Scientist: The target is the RNA-binding protein KhpA from Eubacteriales: MSTDISELQELLLFLCRSLVLDTEAVQVKIDEQGNTVAMKVTCSPDDMGRLIGRGGRRAQAIRVLMKAKASQVDRRVVIDFVD

The starting antibody Fv, numbered sequentially along each chain, is: VH: DVQLQESGPSLVKPSQTLSLTCSVTGDSIRIRIISWIRKFPGNRLEYMGFVYSSGFKFYNPSLKSRISITRDTSKNQYYLDLNSVTTEDTATYYCANGSLDYWGQGTLVTVSA VL: DIVLTQSPATLSVTPGNSVSLSCRASQSVDIYLHWYQQKSHESPRLLIKYASTLESGIPSRFSGSGSGTDFTLSINSVETEDFGMYFCQQRLTLLHTFGGGTKLEIK

This is the structural model for those sequences.
């Protein structure tokens, strides 16, 4: 895994772990598809609502932050919370 | 692998509540979210909403006052209730996982007097 | 609500020829757009994720492109099993809206 993808994964893990109760259950699966880094977040079932937030507001905020970071390393990122 | 199966009545009268069950079998631990989708005559698809195991849910605003999506975790079953149906609710109803890569076979529900 | 407009509504093609199906979003969905196929009497089948990523098990004659508001599904050398309905879906918002569909039929 390249340094830039590792930085994206670490940031997403940090954001998600900051919002959940069971931090050890948070996992981020990476699927690199050309210039796009697809990241799938899993966590305990009881925590997914905390990550998504009412109306999807937390998920959208996470996506905005991750898009900004990915732009710094010339990557496109997609974040999938719905499993 | 995972299997999803819709069940419930095929005929419902106007003004009644349409109630459907989605049963999840196989590797069901992979399914933490169930979505409901319906296909109208004329092939239009409508996303109805989802529920997480924690009770977090989302409903299509066009259905918000009439829809309820619930789960019985002990049975690996998910339920769709749609109140006050009209003939315009005639559709094939599907359950699917959150990523929509596993779909049930669908069940046709006709709303008719 | 984000509205997805698919065109054409019906596309007639002779097997062996190539086609492109259009999906246009009312506002940007970035690349959070998926494509599905639904044949008669079957459930929808995911073909393309995130505008251009081919789902596992889907033949390489299918491809997707686009971002923002304009998206294309291409089928190179259409085969007889490809006839049916094709839907785009956006997943940027929680309301995972579908397009109205394109029917691919034999010419």
């Amino acid at each position: 895994m390249s340094t830039d993808i590792s930085e994206l994964q670490e940031l997403l893990l940090f954001l998600c772990r900051s919002l959940v109760l069971d931090t050890e259950a948070v996992q981020v699966k990476i699927d690199e598809q050309g210039n796009t880094v697809a990241m799938k977040v899993t966590c305990s079932p009881d925590d997914m609502g905390r990550l998504i937030g009412r109306g999807g507001r937390r998920a959208q905020a996470i996506r905005v932050l991750m898009k900004a970071k990915a732009s710094q390393v010339d990557r496109r990122v997609v974040i999938d919370f719905v499993d | 692998d995972v299997q999803l199966q819709e069940s419930g009545p095929s005929l419902v009268k106007p003004s009644q509540t349409l109630s459907l069950t989605c049963s999840v079998t196989g590797d069901s631990i992979r399914i933490r979210i169930i979505s409901w989708i319906r296909k109208f005559p004329g092939n239009r698809l409508e996303y109805m909403g989802f529920v997480y195991s924690s009770g977090f849910k989302f409903y299509n605003p066009s259905l918000k006052s009439r829809i309820s999506i619930t789960r019985d975790t002990s049975k690996n079953q998910y339920y769709l209730d749609l109140n006050s149906v009209t003939t315009e609710d005639t559709a094939t109803y599907y359950c699917a996982n959150g990523s929509l890569d596993y779909w049930g076979q669908g069940t046709l529900v006709t709303v008719s007097a | 609500d984000i509205v997805l407009t698919q065109s054409p509504a019906t596309l007639s093609v002779t097997p062996g020829n190539s086609v492109s199906l259009s999906c246009r979003a009312s506002q940007s969905v970035d690349i959070y757009l998926h494509w599905y196929q639904q044949k008669s009497h079957e459930s929808p089948r995911l073909l393309i994720k995130y505008a251009s990523t081919l789902e596992s098990g889907i033949p390489s004659r299918f491809s997707g492109s686009g971002s923002g508001t304009d998206f294309t599904l291409s089928i190179n050398s259409v085969e007889t099993e490809d006839f049916g309905m094709y839907f785009c879906q956006q997943r940027l918002t929680l309301l995972h809206t579908f397009g109205g569909g394109t029917k691919l039929e034999i010419k």

Colleague: All structures and binding effects here are computed rather than measured.

Scientist: Is light-chain Y50R good or bad for binding?

Colleague: Very bad, by prediction. Tyr50 in CDR-L2 lies against target Val78 and hydrogen-bonds to Asp80. Arginine might seem a natural partner for aspartate, but this variant has no reliably modelled complex, which suggests that the aromatic ring's fit matters.

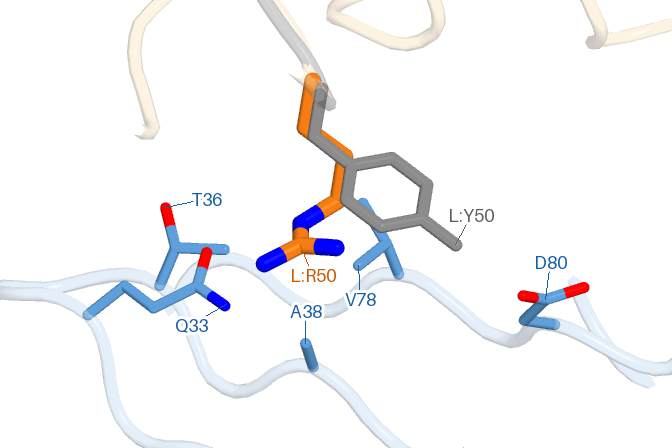
Light-chain Y50R is overlaid on the earlier pose near target Val78 and Asp80, with the old side chain gray, the new one orange and target residues blue. Here and below, any dashes link polar atoms that lie close in one sampled model; the description keeps to bonds found in a majority of the models.

Scientist: Does heavy-chain G98R lose or gain affinity relative to the baseline?

Colleague: It loses much of its predicted affinity. Gly98 in CDR-H3 just brushes target Val82 and Asp83, and with arginine no convincing binding arrangement emerges. There may be no room for a long side chain.

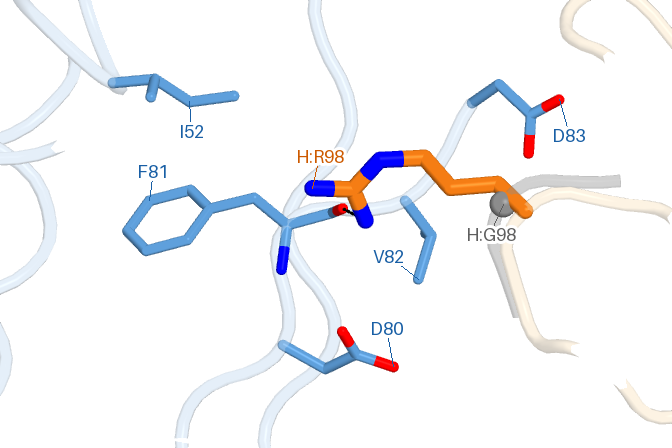
Heavy-chain G98R is shown with target Phe81, Val82 and Asp83.

Scientist: Is heavy-chain Y52L harmful or helpful to the complex?

Colleague: Very harmful, in the model. Tyr52 in CDR-H2 rests on Met48 and Ile52 of a target helix, while the leucine variant cannot be placed with confidence. Leucine is hydrophobic too, but probably lacks the ring's reach and flat face.

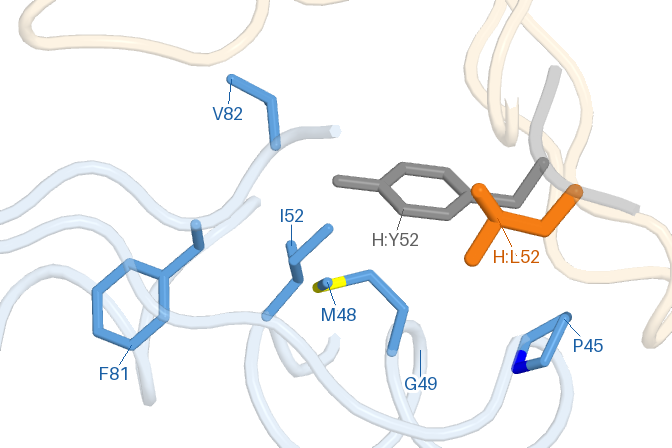
Heavy-chain Y52L is shown with target Pro45, Met48 and Ile52.

Scientist: How does light-chain T53W compare with the baseline?

Colleague: It far outperforms it in predicted affinity and becomes the new baseline. Thr53 in CDR-L2 touches and hydrogen-bonds to target Gln33. Tryptophan gives up that bond but spreads across the target's strands, over Asp31, Glu32, Gln33, Thr36 and Ala38. Burying that broader surface plausibly explains the gain. Light-chain Tyr50 also picks up target Ala38, and heavy-chain Tyr52 reaches target Pro45.

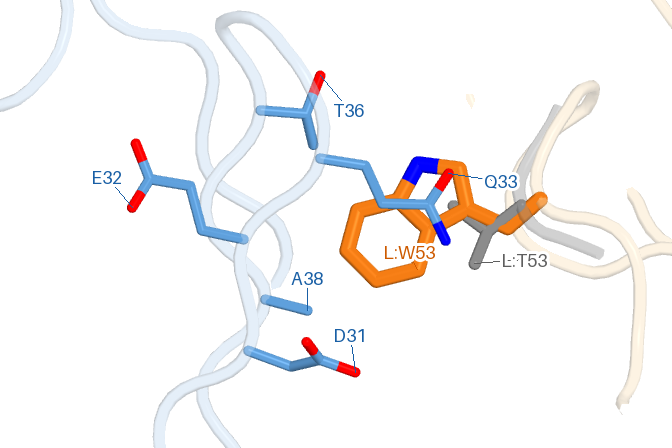
Light-chain T53W is shown with target Asp31, Glu32, Gln33, Thr36 and Ala38.

Scientist: So if I introduce light-chain R91Q, does binding go down?

Colleague: No, predicted binding holds steady, and the baseline stays. Either residue at this CDR-L3 position only grazes target Arg63. Elsewhere, heavy-chain Tyr52 leaves target Pro45 and light-chain Leu92 loses a backbone hydrogen bond to target Gln60, apparently at little cost.

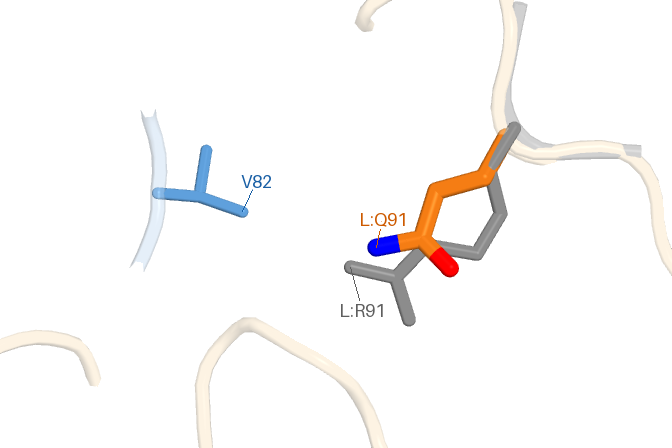
Light-chain R91Q is shown with target Val82.

Scientist: True or false: heavy-chain F56T/light-chain Y32I would cost some binding.

Colleague: True, the predicted loss is large. Phe56 in CDR-H2 covers target Gly49 and Ile52, whereas threonine only skims Pro45 and Gly49. Tyr32 in CDR-L1 lies against target Arg63 and Val78 and hydrogen-bonds to Arg63 and the Ile79 backbone. Isoleucine, with no hydroxyl, keeps only Val78. Light-chain Ile31 gains target Thr36, but light-chain Leu92 loses its bond to target Gln60. Either substitution could be responsible.

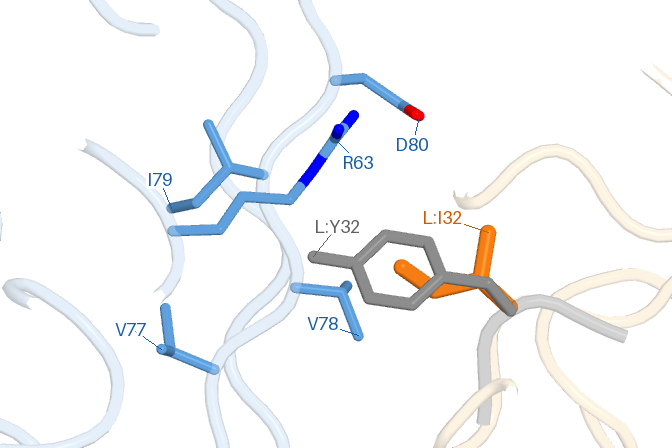
Light-chain Y32I is shown with target Arg63, Val78 and Ile79.

Scientist: Is heavy-chain F56P good or bad for binding?

Colleague: Neither, by prediction, so Phe56 stays. Proline keeps the contact with target Gly49 and loses Ile52. The ring seems dispensable, which points toward light-chain Y32I in the previous loss, although proline and threonine need not behave alike.

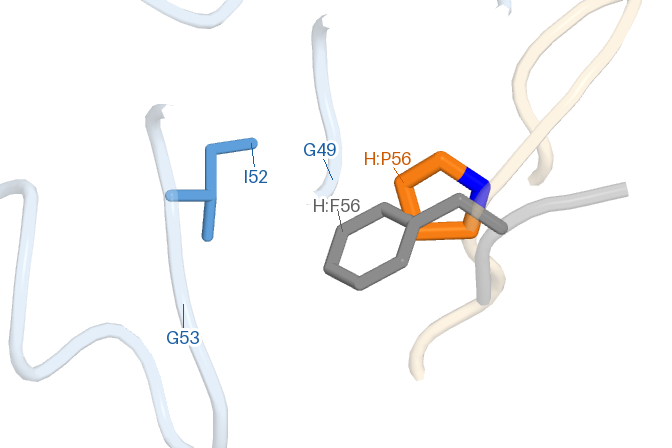
Heavy-chain F56P is shown with target Gly49, Ile52 and Gly53.

Scientist: Does heavy-chain R32S lose or gain affinity?

Colleague: Neither is predicted, and it is not kept. Arg32 in CDR-H1 hydrogen-bonds to the backbone of target Cys43, while serine bonds to Asp83 instead. Heavy-chain Tyr52 also trades target Pro45 for Ile52. These exchanges may simply cancel.

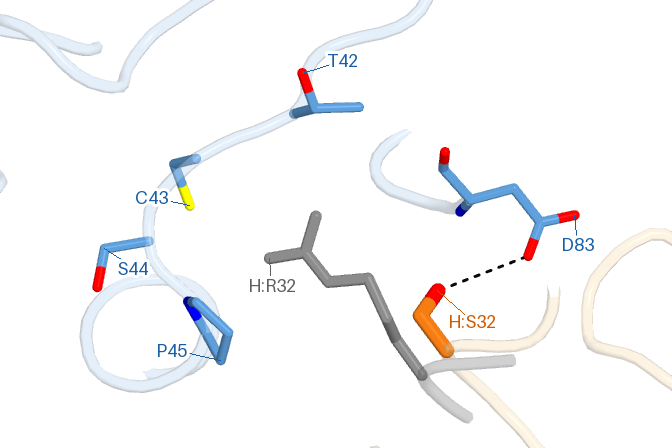
Heavy-chain R32S is shown with target Cys43, Pro45 and Asp83.

Scientist: Is heavy-chain I33F/S54I with light-chain L92N harmful or helpful?

Colleague: Roughly neutral in the model, so the baseline stands. Heavy-chain position 33 shifts from target Asp83 to Val82. Ser54 touches target Pro45 and hydrogen-bonds to its backbone, while isoleucine finds no lasting contact. Light-chain position 92 keeps its backbone bond to target Arg63 but loses Gln60. New backbone bonds may compensate, from heavy-chain Ser99 to target Asp83 and from light-chain Arg91 to target Arg63.

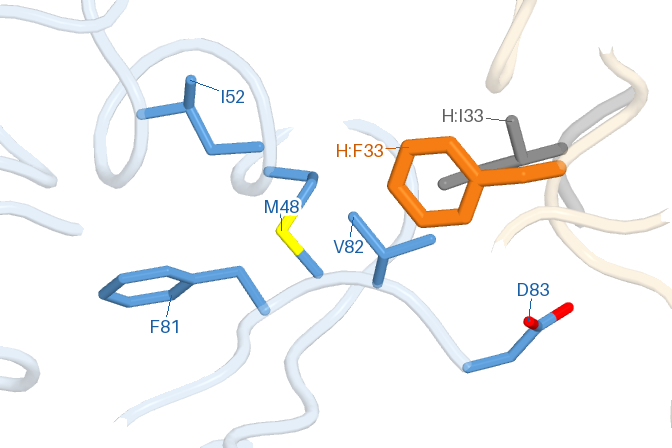
Heavy-chain I33F is shown with target Phe81, Val82 and Asp83.

Scientist: How does light-chain I31L/L92F compare with the baseline?

Colleague: It outperforms it in predicted affinity, and both substitutions carry forward. Position 31 in CDR-L1 still sits against target Arg76 and Val78, and position 92 in CDR-L3 still bonds through its backbone to target Gln60 and Arg63. These unchanged contacts do not explain the gain, and neither substitution can be credited alone.

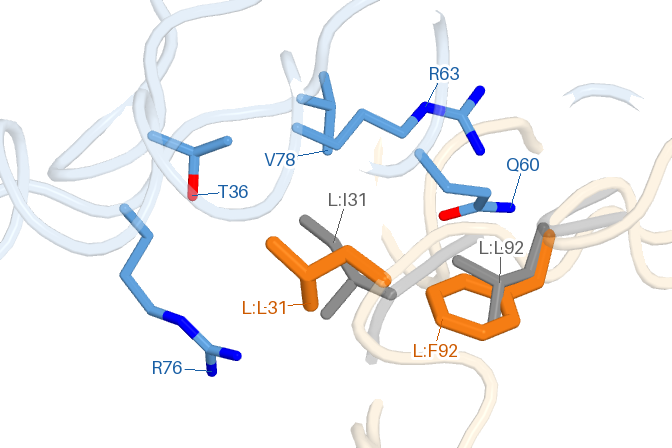
Light-chain I31L/L92F is shown with target Gln60, Arg63, Arg76 and Val78.

Scientist: If I introduce heavy-chain R32K, does binding go down?

Colleague: No, it is expected to hold steady, and Arg32 stays. In this baseline the arginine rests against target Asp83. Lysine, also long and positive, does the same. Neighbouring heavy-chain Ile33 moves from target Val82 to Asp83.

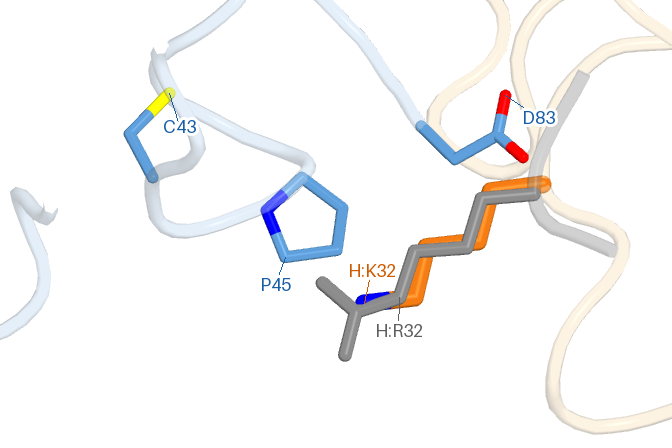
Heavy-chain R32K is shown with target Cys43, Pro45 and Asp83.

Scientist: True or false: light-chain T93D would cost some binding.

Colleague: False, predicted binding is retained, with no change of baseline. Threonine and aspartate both scarcely reach target Gln60, so this CDR-L3 side chain is probably too peripheral for the added charge to matter.

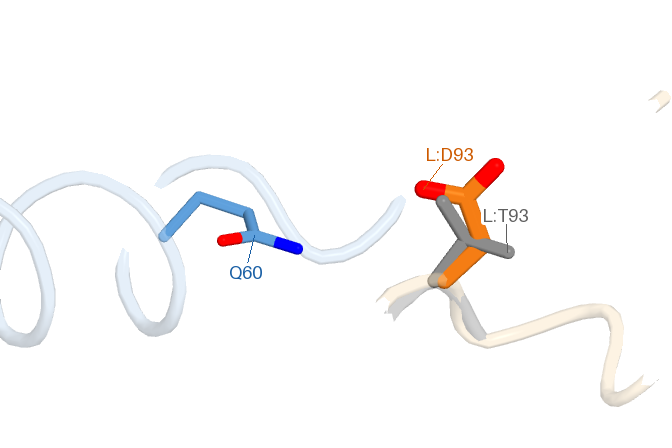
Light-chain T93D is shown with target Gln60.

Scientist: Good or bad for binding: heavy-chain R32L/light-chain Y50N?

Colleague: Bad, by prediction. Leucine loosens the contact Arg32 makes with target Asp83. Tyr50 lies across target Ala38, Val78 and Asp80 and hydrogen-bonds to Asp80, while the shorter asparagine keeps only Val78. New hydrogen bonds, from the light-chain Ser52 backbone to target Gln33 and from light-chain Ser67 to target Arg76, do not make up for it. Since heavy-chain position 32 tolerates serine and lysine, Y50N is the likelier cause, though it is not isolated.

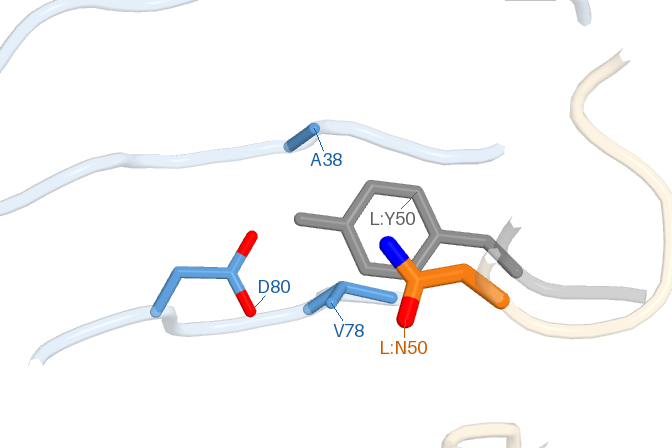
Light-chain Y50N is shown with target Ala38, Val78 and Asp80.

Scientist: Does heavy-chain I33Q/S54G with light-chain R91G lose or gain affinity?

Colleague: It gains predicted affinity, and all three enter the baseline. Heavy-chain Gln33 touches target Val82, as isoleucine does. Heavy-chain Gly54 gives up serine's hydrogen bond to the target's Pro45 backbone and only brushes Pro45 and Asp46. Light-chain position 91 still hardly meets target Arg63. The contacts offer no clear explanation. Glycine might let the loops settle more easily, but that is conjecture.

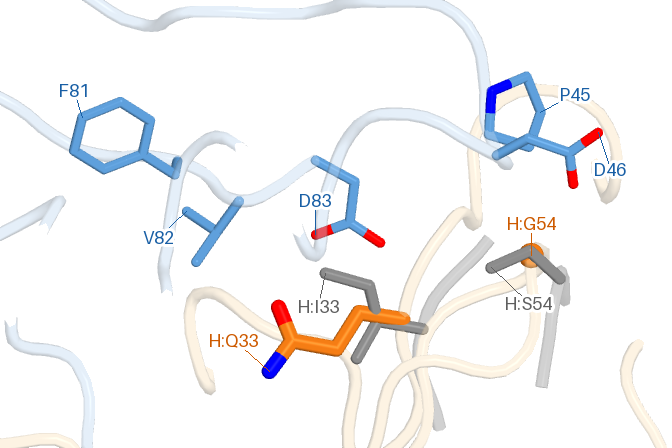
Heavy-chain I33Q/S54G is shown with target Pro45, Asp46 and Val82.

Scientist: Is light-chain F92N harmful or helpful?

Colleague: Neither, in the model, so Phe92 stays. Asparagine keeps the backbone bond to target Arg63 and loses the one to Gln60. Light-chain Gly91 adds a backbone bond to that arginine, while light-chain Asp30 loses its salt bridge to target Arg76. Position 92 seems to work mainly through its backbone, which would explain its tolerance.

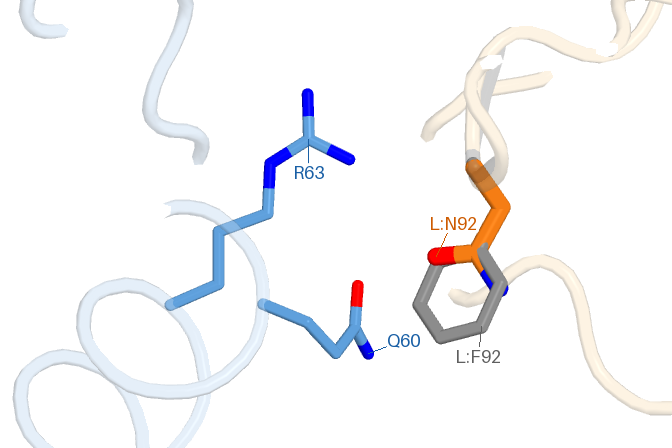
Light-chain F92N is shown with target Gln60 and Arg63.

Scientist: How does light-chain D30Q compare with the baseline?

Colleague: It matches it closely in predicted affinity and is not adopted. Asp30 in CDR-L1 forms salt bridges with target Lys67 and Arg76, whereas neutral glutamine merely leans on Lys67. Light-chain Lys49 also comes near the like charge of target Lys40. The contacts would suggest a loss, but if the bridges are exposed to water they may contribute little.

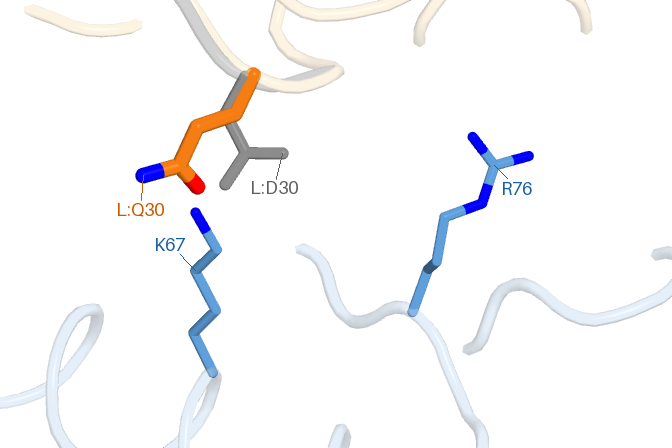
Light-chain D30Q is shown with target Lys67 and Arg76.

Scientist: Which design is best overall?

Colleague: The one with heavy-chain I33Q/S54G and light-chain I31L/T53W/R91G/L92F. It is predicted to bind far better than the start, with a confidently modelled interface. Its sequence is: VH: DVQLQESGPSLVKPSQTLSLTCSVTGDSIRIRQISWIRKFPGNRLEYMGFVYSGGFKFYNPSLKSRISITRDTSKNQYYLDLNSVTTEDTATYYCANGSLDYWGQGTLVTVSA VL: DIVLTQSPATLSVTPGNSVSLSCRASQSVDLYLHWYQQKSHESPRLLIKYASWLESGIPSRFSGSGSGTDFTLSINSVETEDFGMYFCQQGFTLLHTFGGGTKLEIK

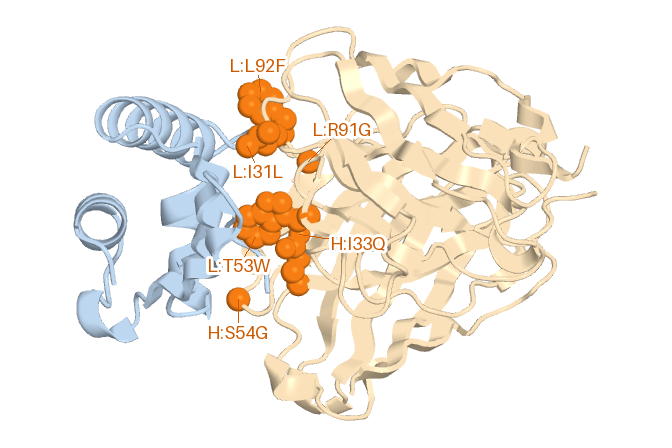
The final complex shows the target in pale blue and the binder in pale orange, with side chains that differ from the start as orange spheres.

Scientist: What does this target want from a binder?

Colleague: The predictions favor aromatic side chains over its strands and helices. On the light chain, that means tryptophan at 53 across the strand surface around target Gln33, tyrosine at 50 to cover target Val78 and bond to Asp80, and probably tyrosine at 32 against target Arg63 and Ile79. On the heavy chain, they favor Tyr52 on target Met48 and Ile52, and glycine at 98, whose backbone bonds to target Asp83 in the final model.

Around that core, light-chain Leu31 and Phe92 are favored as a pair, and heavy-chain Gln33 and Gly54 with light-chain Gly91 as a group. Heavy-chain positions 32 and 56 and light-chain positions 30, 91, 92 and 93 each accept at least one substitution with little predicted effect. The predictions argue against replacing the core tyrosines, crowding heavy-chain Gly98, or adding arginine just because a target aspartate lies nearby.